The target, an N-acetyltransferase: MQLIESKVINVKEGVNVKVITPSNLYGCTLDDDVFVGPFCEIQCDAHIGKRTRVQSHSFICSRVSIGEDCFIGHNVMFINDKFSIGAPAPTSDIWESTHIGNRVCIGSNATILPVSICDDVVIGAGAVVTKDITQSGFYVGNPARFLRPLPNNPRKEKL

The starting design, a 63-residue minibinder: SKGYTAAQKAQRAMEIAIALGDPELIALFSDMIDPNPEYADPATTYRKMRRLLTEEDLELIEG

Here is the predicted structure of the unmutated complex.
């Protein structure tokens, strides 16, 4: 039996980045003030924006970009291969991309298919996002659907 | 403000979600709170929570 340890290798990191071990990070970019909880995998070419927190047991595959000030809950799963050819992709060329905007919160145990999610969205716990989200709001369920708008208050400016 | 620490503000935000009876907000705020002091960042946690509260709710915490 060959044992291969989890690694934090070839990470482009900003200032004040915290990664809790064990975690398996390789070839990704973590901007300033990013936190990554334990038991995460973040694959090559993934990008995590400033001040985003990634909670434990999350899987952030290649071709995922996540904006600033996001919250990624526990056990969140990103997908870049929908088996469009009827089998696992034989090469990375047909992997699909995901873009998560700024100030997006993704609740624990959510599954994110290759989609684009605009700024200021909340994905409820256990939701399955199957389509692009172009309107700010709170989305829940499988498949995820609009539940309600986010609060509009003058105090929510950051910093 | 009412002189709460960031951790106390996060706790107050959670209490508001519970009082509202909002299961989706409760689940999300529960995910954001980290009891392990080595992982916890209460200021960051509260900053993310407050964006999801109304002005009326924030008055209860911040004045």
């Amino acid at each position: 039996m060959q044992l291969i340890e989890s690694k934090v290798i070839n990470v482009k990191e900003g200032v004040n980045v915290k990664v809790i071990t064990p975690s398996n990070l390789y070839g990704c970019t973590l901007d300033d003030d990013v936190f990554v909880g334990p038991f995460c995998e973040i694959q090559c070419d993934a990008h995590i924006g400033k001040r985003t927190r990634v909670q434990s047991h999350s899987f952030i595959c290649s071709r995922v970009s996540i904006g600033e000030d996001c919250f990624i809950g526990h056990n969140v799963m990103f997908i870049n291969d929908k088996f469009s050819i009827g089998a696992p992709a034989p090469t990375s060329d047909i992997w699909e991309s995901t873009h998560i905007g700024n100030r997006v919160c993704i609740g624990s145990n959510a599954t994110i298919l290759p989609v684009s999610i605009c700024d200021d969205v909340v994905i409820g716990a256990g939701a399955v996002v199957t389509k692009d989200i172009t309107q700010s709001g709170f989305y829940v369920g499988n498949p995820a659907r609009f539940l309600r708008p986010l609060p509009n208050n003058p105090r929510k400016e950051k910093l | 403000s009412k002189g709460y620490t960031a951790a106390q503000k996060a706790q107050r935000a959670m209490e508001i979600a519970i009082a509202l009876g909002d299961p989706e907000l409760i689940a999300l705020f529960s995910d954001m709170i980290d009891p392990n002091p080595e992982y916890a960042d209460p200021a960051t946690t509260y900053r993310k929570m407050r964006r999801l509260l109304t002005e009326e709710d924030l008055e209860l915490i911040e004045g």

The site combined hydrophobic patches with polar loops. On binder helix 2, Leu28 and Met32 covered target Phe71 and Cys105, while Glu24 lay against target strand residues Phe138 and Val140. A binder loop placed Tyr39 near target Phe35, and helices 3 and 4 reached the target's C-terminal tail.

All structures and binding changes here were computed, not measured. Each step made substitutions in the parent, meaning the best binder up to that point.

## Step 1

Arg50 to Tyr was paired with Glu55 to Trp. Arg50 had rested on target Arg155 and hydrogen-bonded to its backbone, while Glu55 touched target Pro154.

The predicted binding outlook was neutral, so the parent stayed. Tyr50 met target Asn153, Arg155, Lys156 and Leu159, and Trp55 remained on Pro154. The added tail contacts may have been worth little, or been offset by losses at binder Lys48 and Leu58.

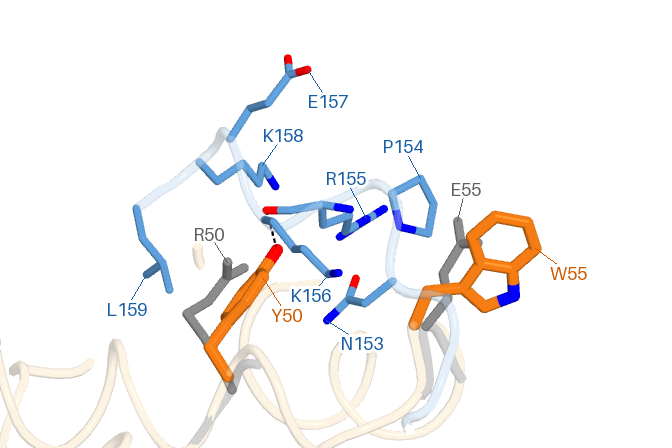
Arg50 to Tyr and Glu55 to Trp beside target Asn153 through Leu159, with old side chains gray, new ones orange and target residues blue. The close-ups each come from a single predicted structure, whose polar contacts are dashed; only those that persist from model to model count as bonds in the text.

## Step 2

Tyr39 to Asn came with Leu52 to Trp. Tyr39 had covered target Ile20, Phe35 and Pro38, and Leu52, on helix 3, sat against target Val122 and Leu150.

Predicted affinity fell far below the parent's. No reliable pose emerged, leaving the loss of an aromatic ring and crowding by tryptophan as equally plausible causes.

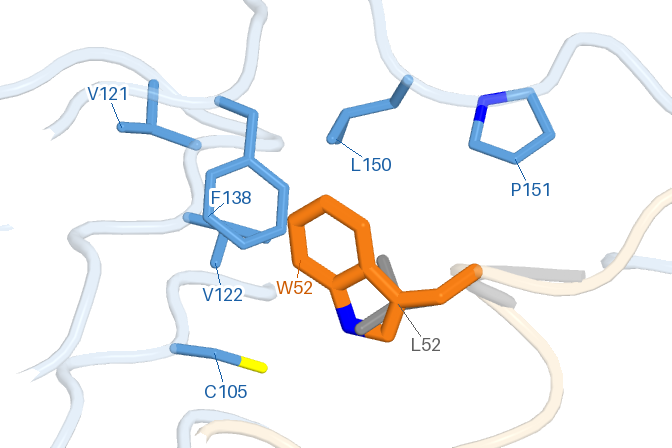
Leu52 to Trp, overlaid on the parent's pose near target Val122 and Leu150.

## Step 3

Leu28 to Arg was combined with Arg50 to Tyr. The old residues had touched target Phe71 and Cys105, and target Arg155, respectively.

The result was predicted to be a far looser binder and could not be placed with confidence. Since Tyr50 had been tolerated in step 1, suspicion fell on putting a charge into the hydrophobic patch.

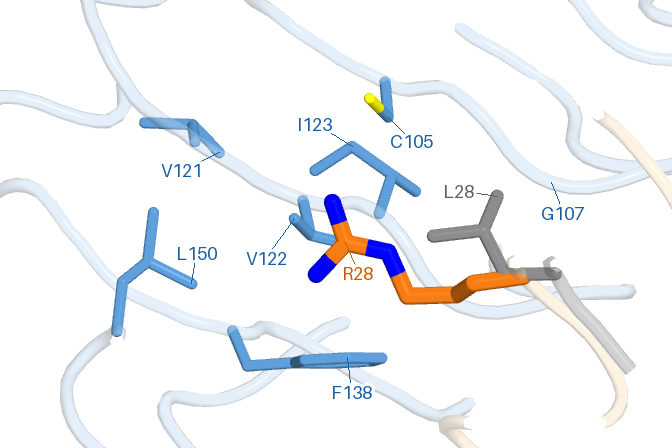
Leu28 to Arg, overlaid on the parent's pose near target Cys105 and Val122.

## Step 4

Leu28 to Met and Leu52 to Ser replaced the leucine on target Phe71 and Cys105 and the one on target Val122 and Leu150.

The computed outlook was strongly negative, with no dependable binding geometry. Small, polar serine probably left hydrophobic surface uncovered, although the more flexible methionine could also have contributed.

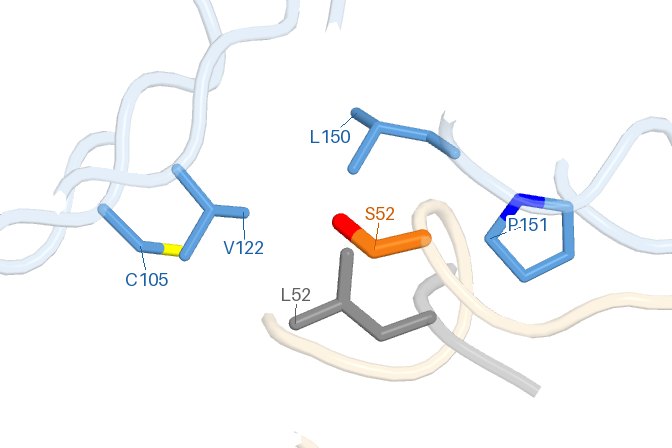
Leu52 to Ser, overlaid on the parent's pose near target Val122 and Leu150.

## Step 5

Ala27 to Tyr accompanied Arg51 to Asn. Ala27 had only grazed target Ala125. Binder Arg51 had formed a salt bridge with target Asp120 and leaned on Lys156 and the like-charged Arg103.

Modelled affinity stood below the parent's. Tyr27 gained packing against target Ser108 and Ala125, but Asn51 hardly reached the target. Losing arginine's length and salt bridge may have outweighed that gain.

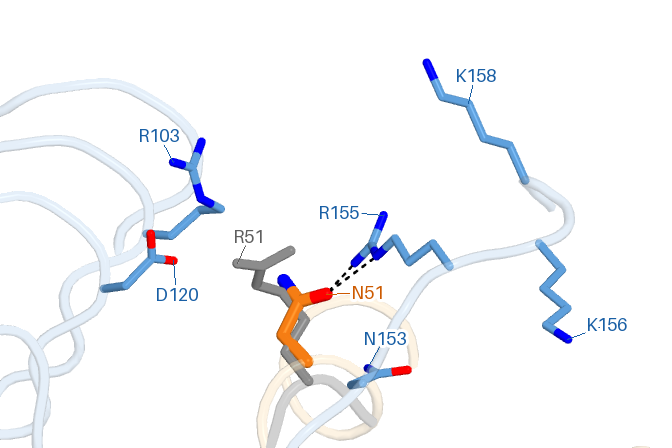
Arg51 to Asn near target Arg103, Asp120 and Lys156.

## Step 6

Leu25 to Met was tried with Leu52 to Phe. Leu25 had brushed target Phe138, and Leu52 lay on target Val122 and Leu150.

This variant was predicted to bind more loosely. Met25 had no lasting contact, while Phe52 extended to target Cys105. Binder Leu28 and Met32 both lost that cysteine, and Leu28 also lost target Phe71, suggesting that the ring displaced its own neighbors.

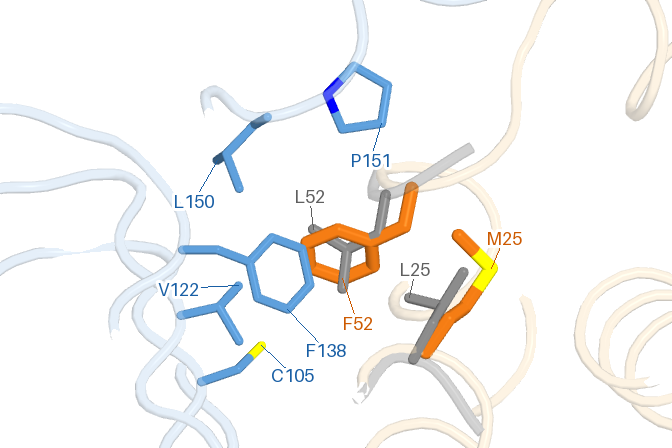
Leu52 to Phe and Leu25 to Met near target Cys105, Val122 and Phe138.

## Step 7

Leu52 to Phe was next paired with Glu55 to Asp. The leucine had contacted target Val122 and Leu150, the glutamate target Pro154.

The predicted outlook was negative. Phe52 added target Cys105 and Phe138, and Asp55 met target Asn153 and Arg155, but binder Leu28 and Met32 again lost packing. The repeat with a different partner pointed to excess bulk at position 52.

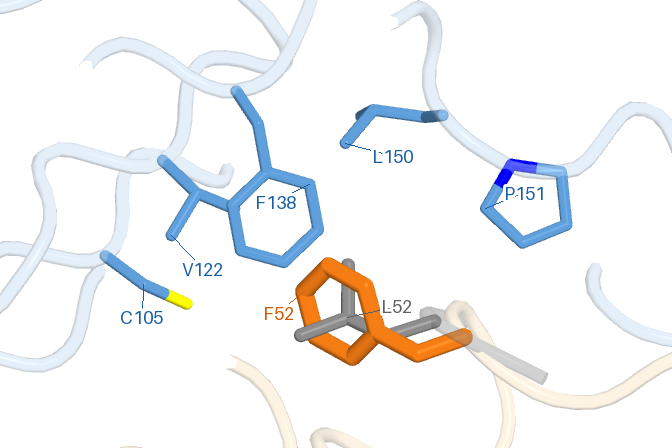
Leu52 to Phe among target Cys105, Val122, Phe138 and Leu150.

## Step 8

Asp22 to Tyr went in with Leu28 to Thr. Asp22, in a loop, had formed a salt bridge with target Arg148, and Leu28 covered target Phe71 and Cys105.

Computed affinity dropped far below the parent's, and the pose was uncertain. Tyrosine could not preserve the charge pair, and threonine was shorter and more polar than leucine, so either could have been responsible.

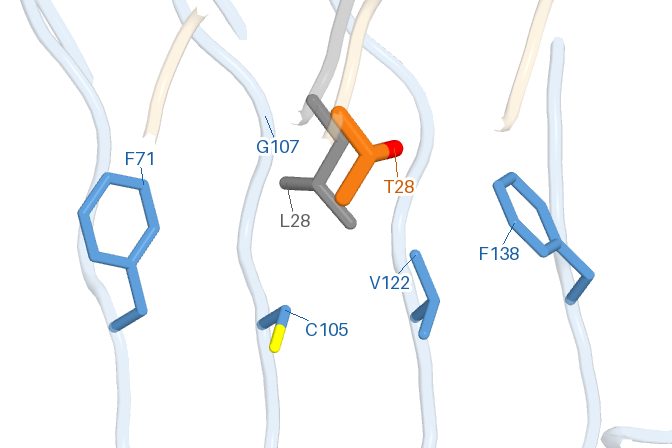
Leu28 to Thr near target Phe71 and Cys105.

## Step 9

Glu24 to Tyr was combined with Lys48 to Arg. Glu24 had lain on target Phe138 and Val140. Lys48, on helix 3, had hydrogen-bonded to the backbone of target Arg51, Asp69 and Cys70 and touched Arg53 and Phe71.

The variant was predicted to bind far more tightly and became the parent. Tyr24 covered target Gly124, Phe138 and Val140. Arg48 kept only target Arg51 and Phe71, while binder Asp34 gained a salt bridge to target Arg53. Replacing a carboxylate with a ring on hydrophobic strands seemed the likeliest benefit, though neither substitution was tested alone.

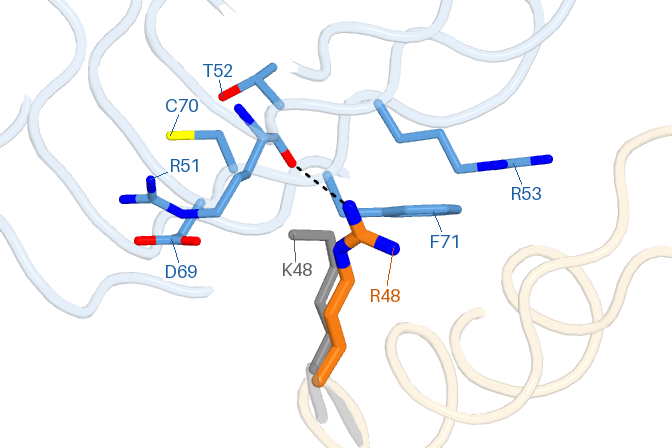
Lys48 to Arg near target Arg51, Asp69 and Phe71.

## Step 10

Leu28 to Phe came with Leu53 to Lys. Leu28 had sat on target Phe71 and Cys105, and the backbone of loop residue Leu53 had hydrogen-bonded to target Asn153.

The modelled outlook was strongly negative. Without a trustworthy pose, contacts offered no explanation, but phenylalanine may have been too large for leucine's space.

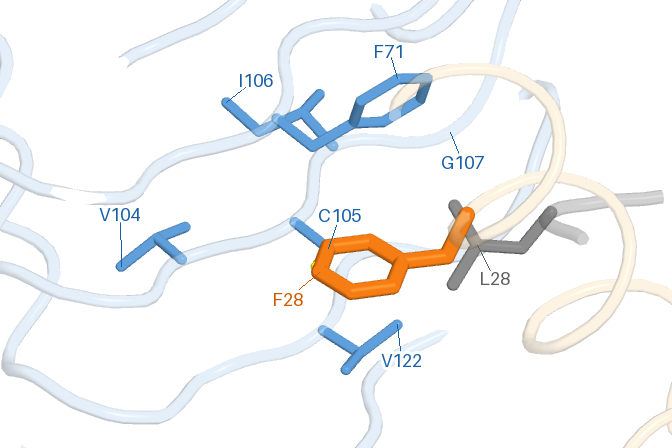
Leu28 to Phe, overlaid on the parent's pose near target Phe71 and Cys105.

## Step 11

Arg48 to Met was paired with Leu58 to Val. Arg48 had touched target Phe71 and the backbone of target Arg51, while Leu58, on helix 4, rested on target Arg155.

Predicted affinity rose above the parent's, and both substitutions were carried forward. Met48 lay against target Asp69 and Phe71, and Val58 only skimmed target Asn153. Binder Tyr39 and Thr44 regained target Pro38 and Arg53, respectively. A long, uncharged side chain plausibly suited a spot flanked by target arginines, although valine's share remained unknown.

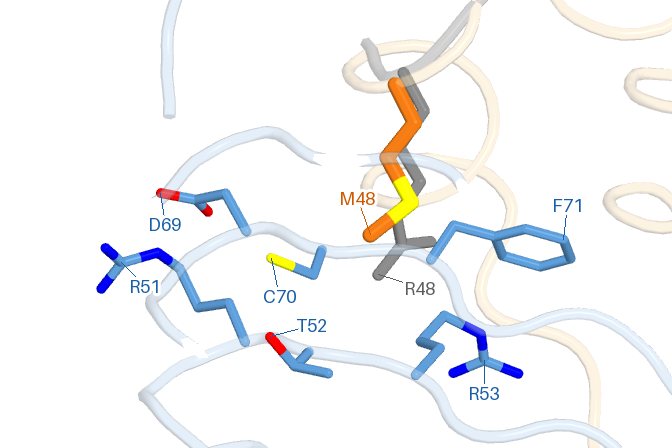
Arg48 to Met near target Arg53, Asp69 and Phe71.

## Step 12

Asp31 to Gln accompanied Glu59 to Asp. Asp31, on helix 2, had touched target Phe71 and His74 and hydrogen-bonded to Ser108 and, through its backbone, Gln55. Glu59 had no stable contact in this parent.

The prediction was a looser binder. Gln31 kept target Phe71 and Ser108 but lost His74 and Gln55, and Asp59 paired with target Arg155. The shorter aspartate probably fitted these polar loops better at position 31.

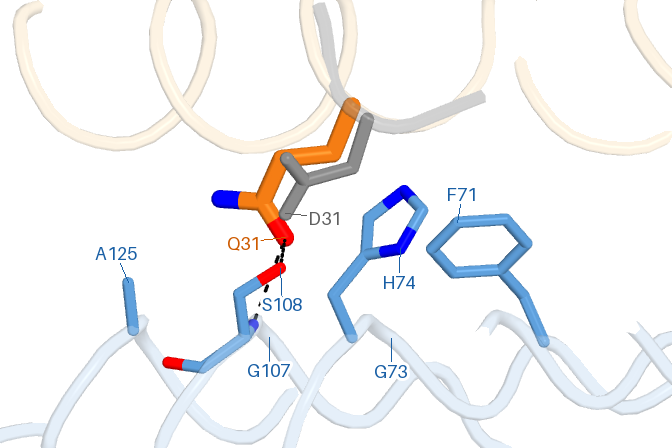
Asp31 to Gln near target Phe71, His74 and Ser108.

## Step 13

Leu28 to Gln was tried with Glu38 to Pro. Leu28 had covered target Phe71 and Cys105, and the loop backbone at Glu38 had hydrogen-bonded to target Lys18.

The computed outlook was strongly negative. Gln28 shifted to target Val122, Pro38 made no consistent contact, and binder Asp31 lost target Gln55 and His74. Both a polar group in the hydrophobic patch and proline's backbone restrictions could have hurt.

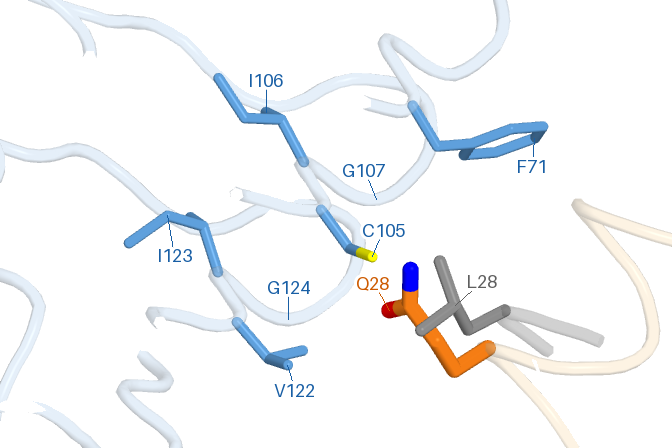
Leu28 to Gln near target Phe71, Cys105 and Val122.

## Step 14

Tyr24 to Ser came with Met48 to Leu. In this parent Tyr24 had spanned target Phe138, Val140 and Leu147, and Met48 touched target Asp69 and Phe71.

Expected affinity stood far below the parent's. Ser24 retained only Phe138, and Leu48 only Phe71. Both replacements were shorter, so reduced coverage was the likely cause.

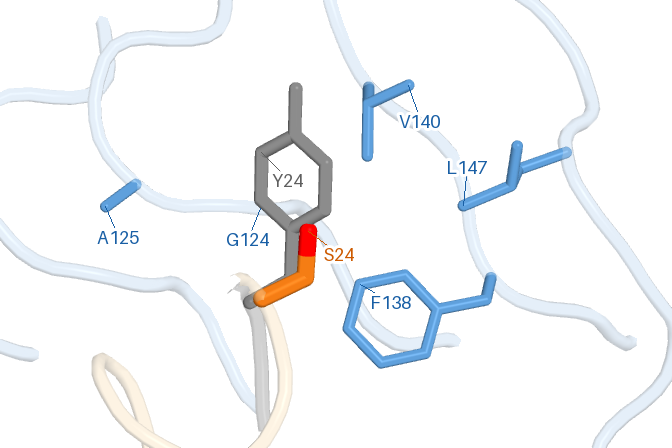
Tyr24 to Ser near target Phe138, Val140 and Leu147.

## Step 15

Asp22 to Gln and Glu38 to Leu changed two acidic loop residues, the first salt-bridged to target Arg148 and the second bonded through its backbone to target Lys18.

The variant was modelled as a looser binder. Leu38 kept the backbone bond, Gln22 made only a hydrogen bond to Arg148, and binder Met32 lost target Cys105. This suggested that the charge at position 22 mattered, without clearing Leu38.

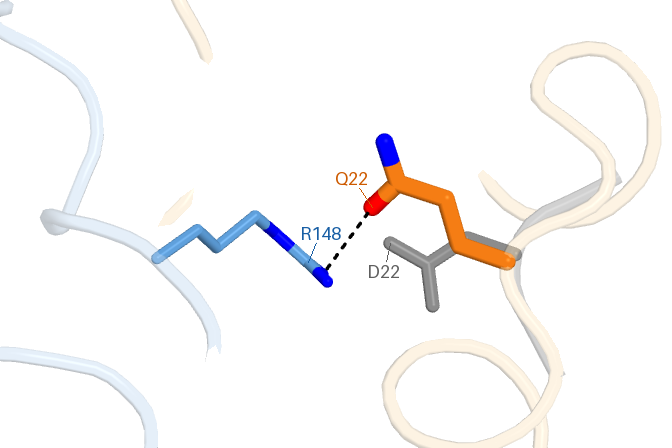
Asp22 to Gln beside target Arg148.

## Step 16

Asp41 to His was combined with Glu59 to Lys. Loop residue Asp41 had just brushed target Arg53, and Glu59 had no regular partner.

The predicted outlook was neutral, and the parent was retained. Contacts were essentially unchanged, so both positions were probably too peripheral for these charge changes to matter.

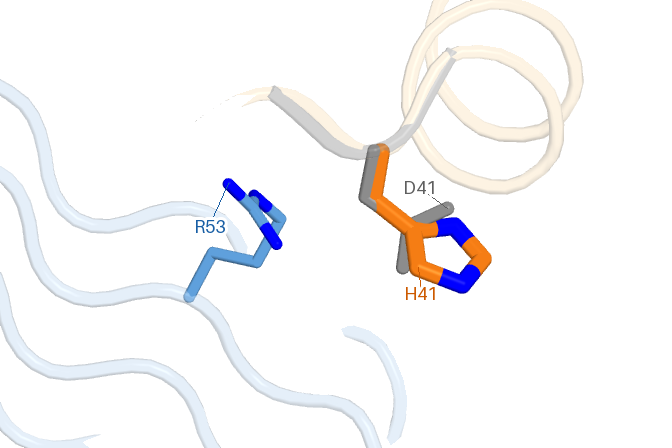
Asp41 to His beside target Arg53.

## Step 17

Asp31 to Val went in with Met48 to Val. Asp31 had engaged target Gln55, Phe71, His74 and Ser108, and Met48 target Asp69 and Phe71.

Computed affinity was far below the parent's. Val31 kept only His74 and Val48 only Phe71, while binder Leu28 and Met32 lost packing. Valine presumably lacked the polarity for one site and the reach for the other, and new salt bridges from binder Asp41 and Arg47 did not compensate.

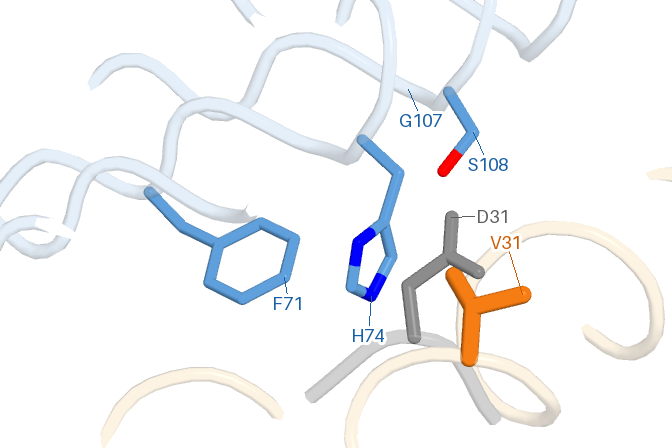
Asp31 to Val near target Phe71, His74 and Ser108.

## Step 18

Asp41 to Trp accompanied Arg51 to Tyr. Asp41 had grazed target Arg53, while binder Arg51 lay on target Arg103 and hydrogen-bonded to the backbone of target Asp69.

The result was predicted to bind more loosely. Trp41 spread over target Asp33, Val34, Phe35 and Arg53, and Tyr51 kept Arg103 while hydrogen-bonding to target Asp120. Apart from the lost Asp69 bond, the contacts did not explain the decline.

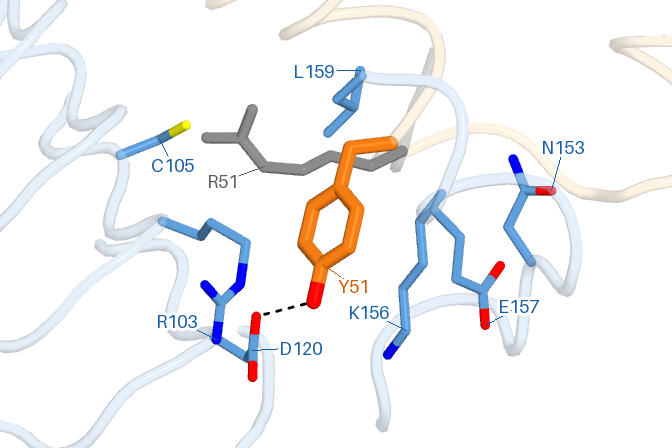
Arg51 to Tyr near target Arg103 and Asp120.

## Step 19

Tyr24 to Ile was paired with Asp41 to Glu. Tyr24 had covered target Phe138, Val140 and Leu147, and Asp41 scarcely reached target Arg53.

The modelled outlook was neutral, so neither was kept. Ile24 held Phe138 and Val140, Glu41 settled against Arg53, and binder Leu25 gained target Phe138. Position 24 therefore seemed to need hydrophobic bulk more than a ring specifically.

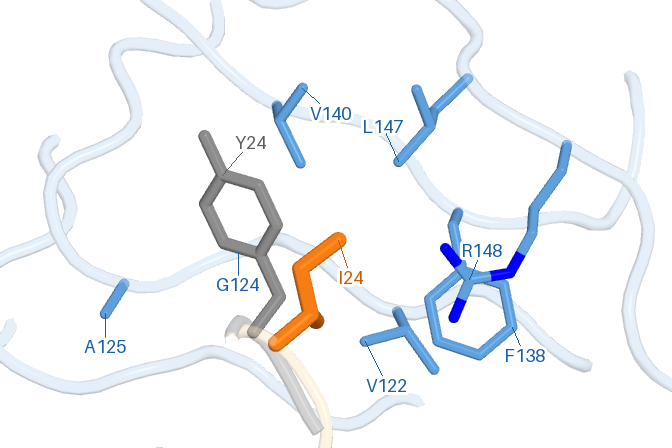
Tyr24 to Ile near target Phe138, Val140 and Leu147.

## The resulting design

The best design came from step 11 and carried Glu24 to Tyr, Lys48 to Met and Leu58 to Val. It had a confidently modelled interface and was predicted to bind far better than the start.

Its sequence: SKGYTAAQKAQRAMEIAIALGDPYLIALFSDMIDPNPEYADPATTYRMMRRLLTEEDVELIEG

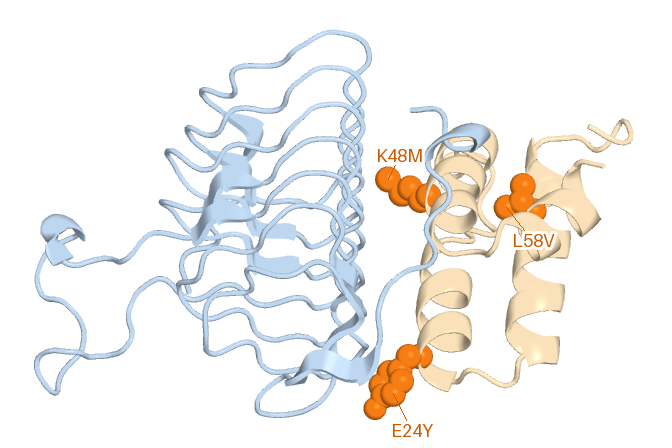
The final complex, with the target pale blue, the binder pale orange and side chains that differ from the start as orange spheres.

## What the predictions favored

Because substitutions came in pairs, preferences at single positions remained inferences. The predictions favored a closely fitted hydrophobic center, with binder Leu28 and Met32 on target Phe71 and Cys105, and binder Leu52 on target Val122 and Leu150. They also favored tyrosine or isoleucine at binder position 24, over target Phe138 and Val140, and long, neutral methionine at position 48.

Around that center, the best design kept Asp22 paired with target Arg148, Asp31 bonded to target Ser108, Tyr39 on target Phe35 and binder Arg51 along target Arg103. Binder positions 41, 50, 55 and 59 tolerated some changes without a predicted gain.

The predictions argued against replacing Leu28 or Leu52, since every variant that did so fared worse. They also disfavored shortening Tyr24 and Met48 together, giving up Asp22 or Asp31, and adding large aromatic side chains at the edges simply to make more contacts.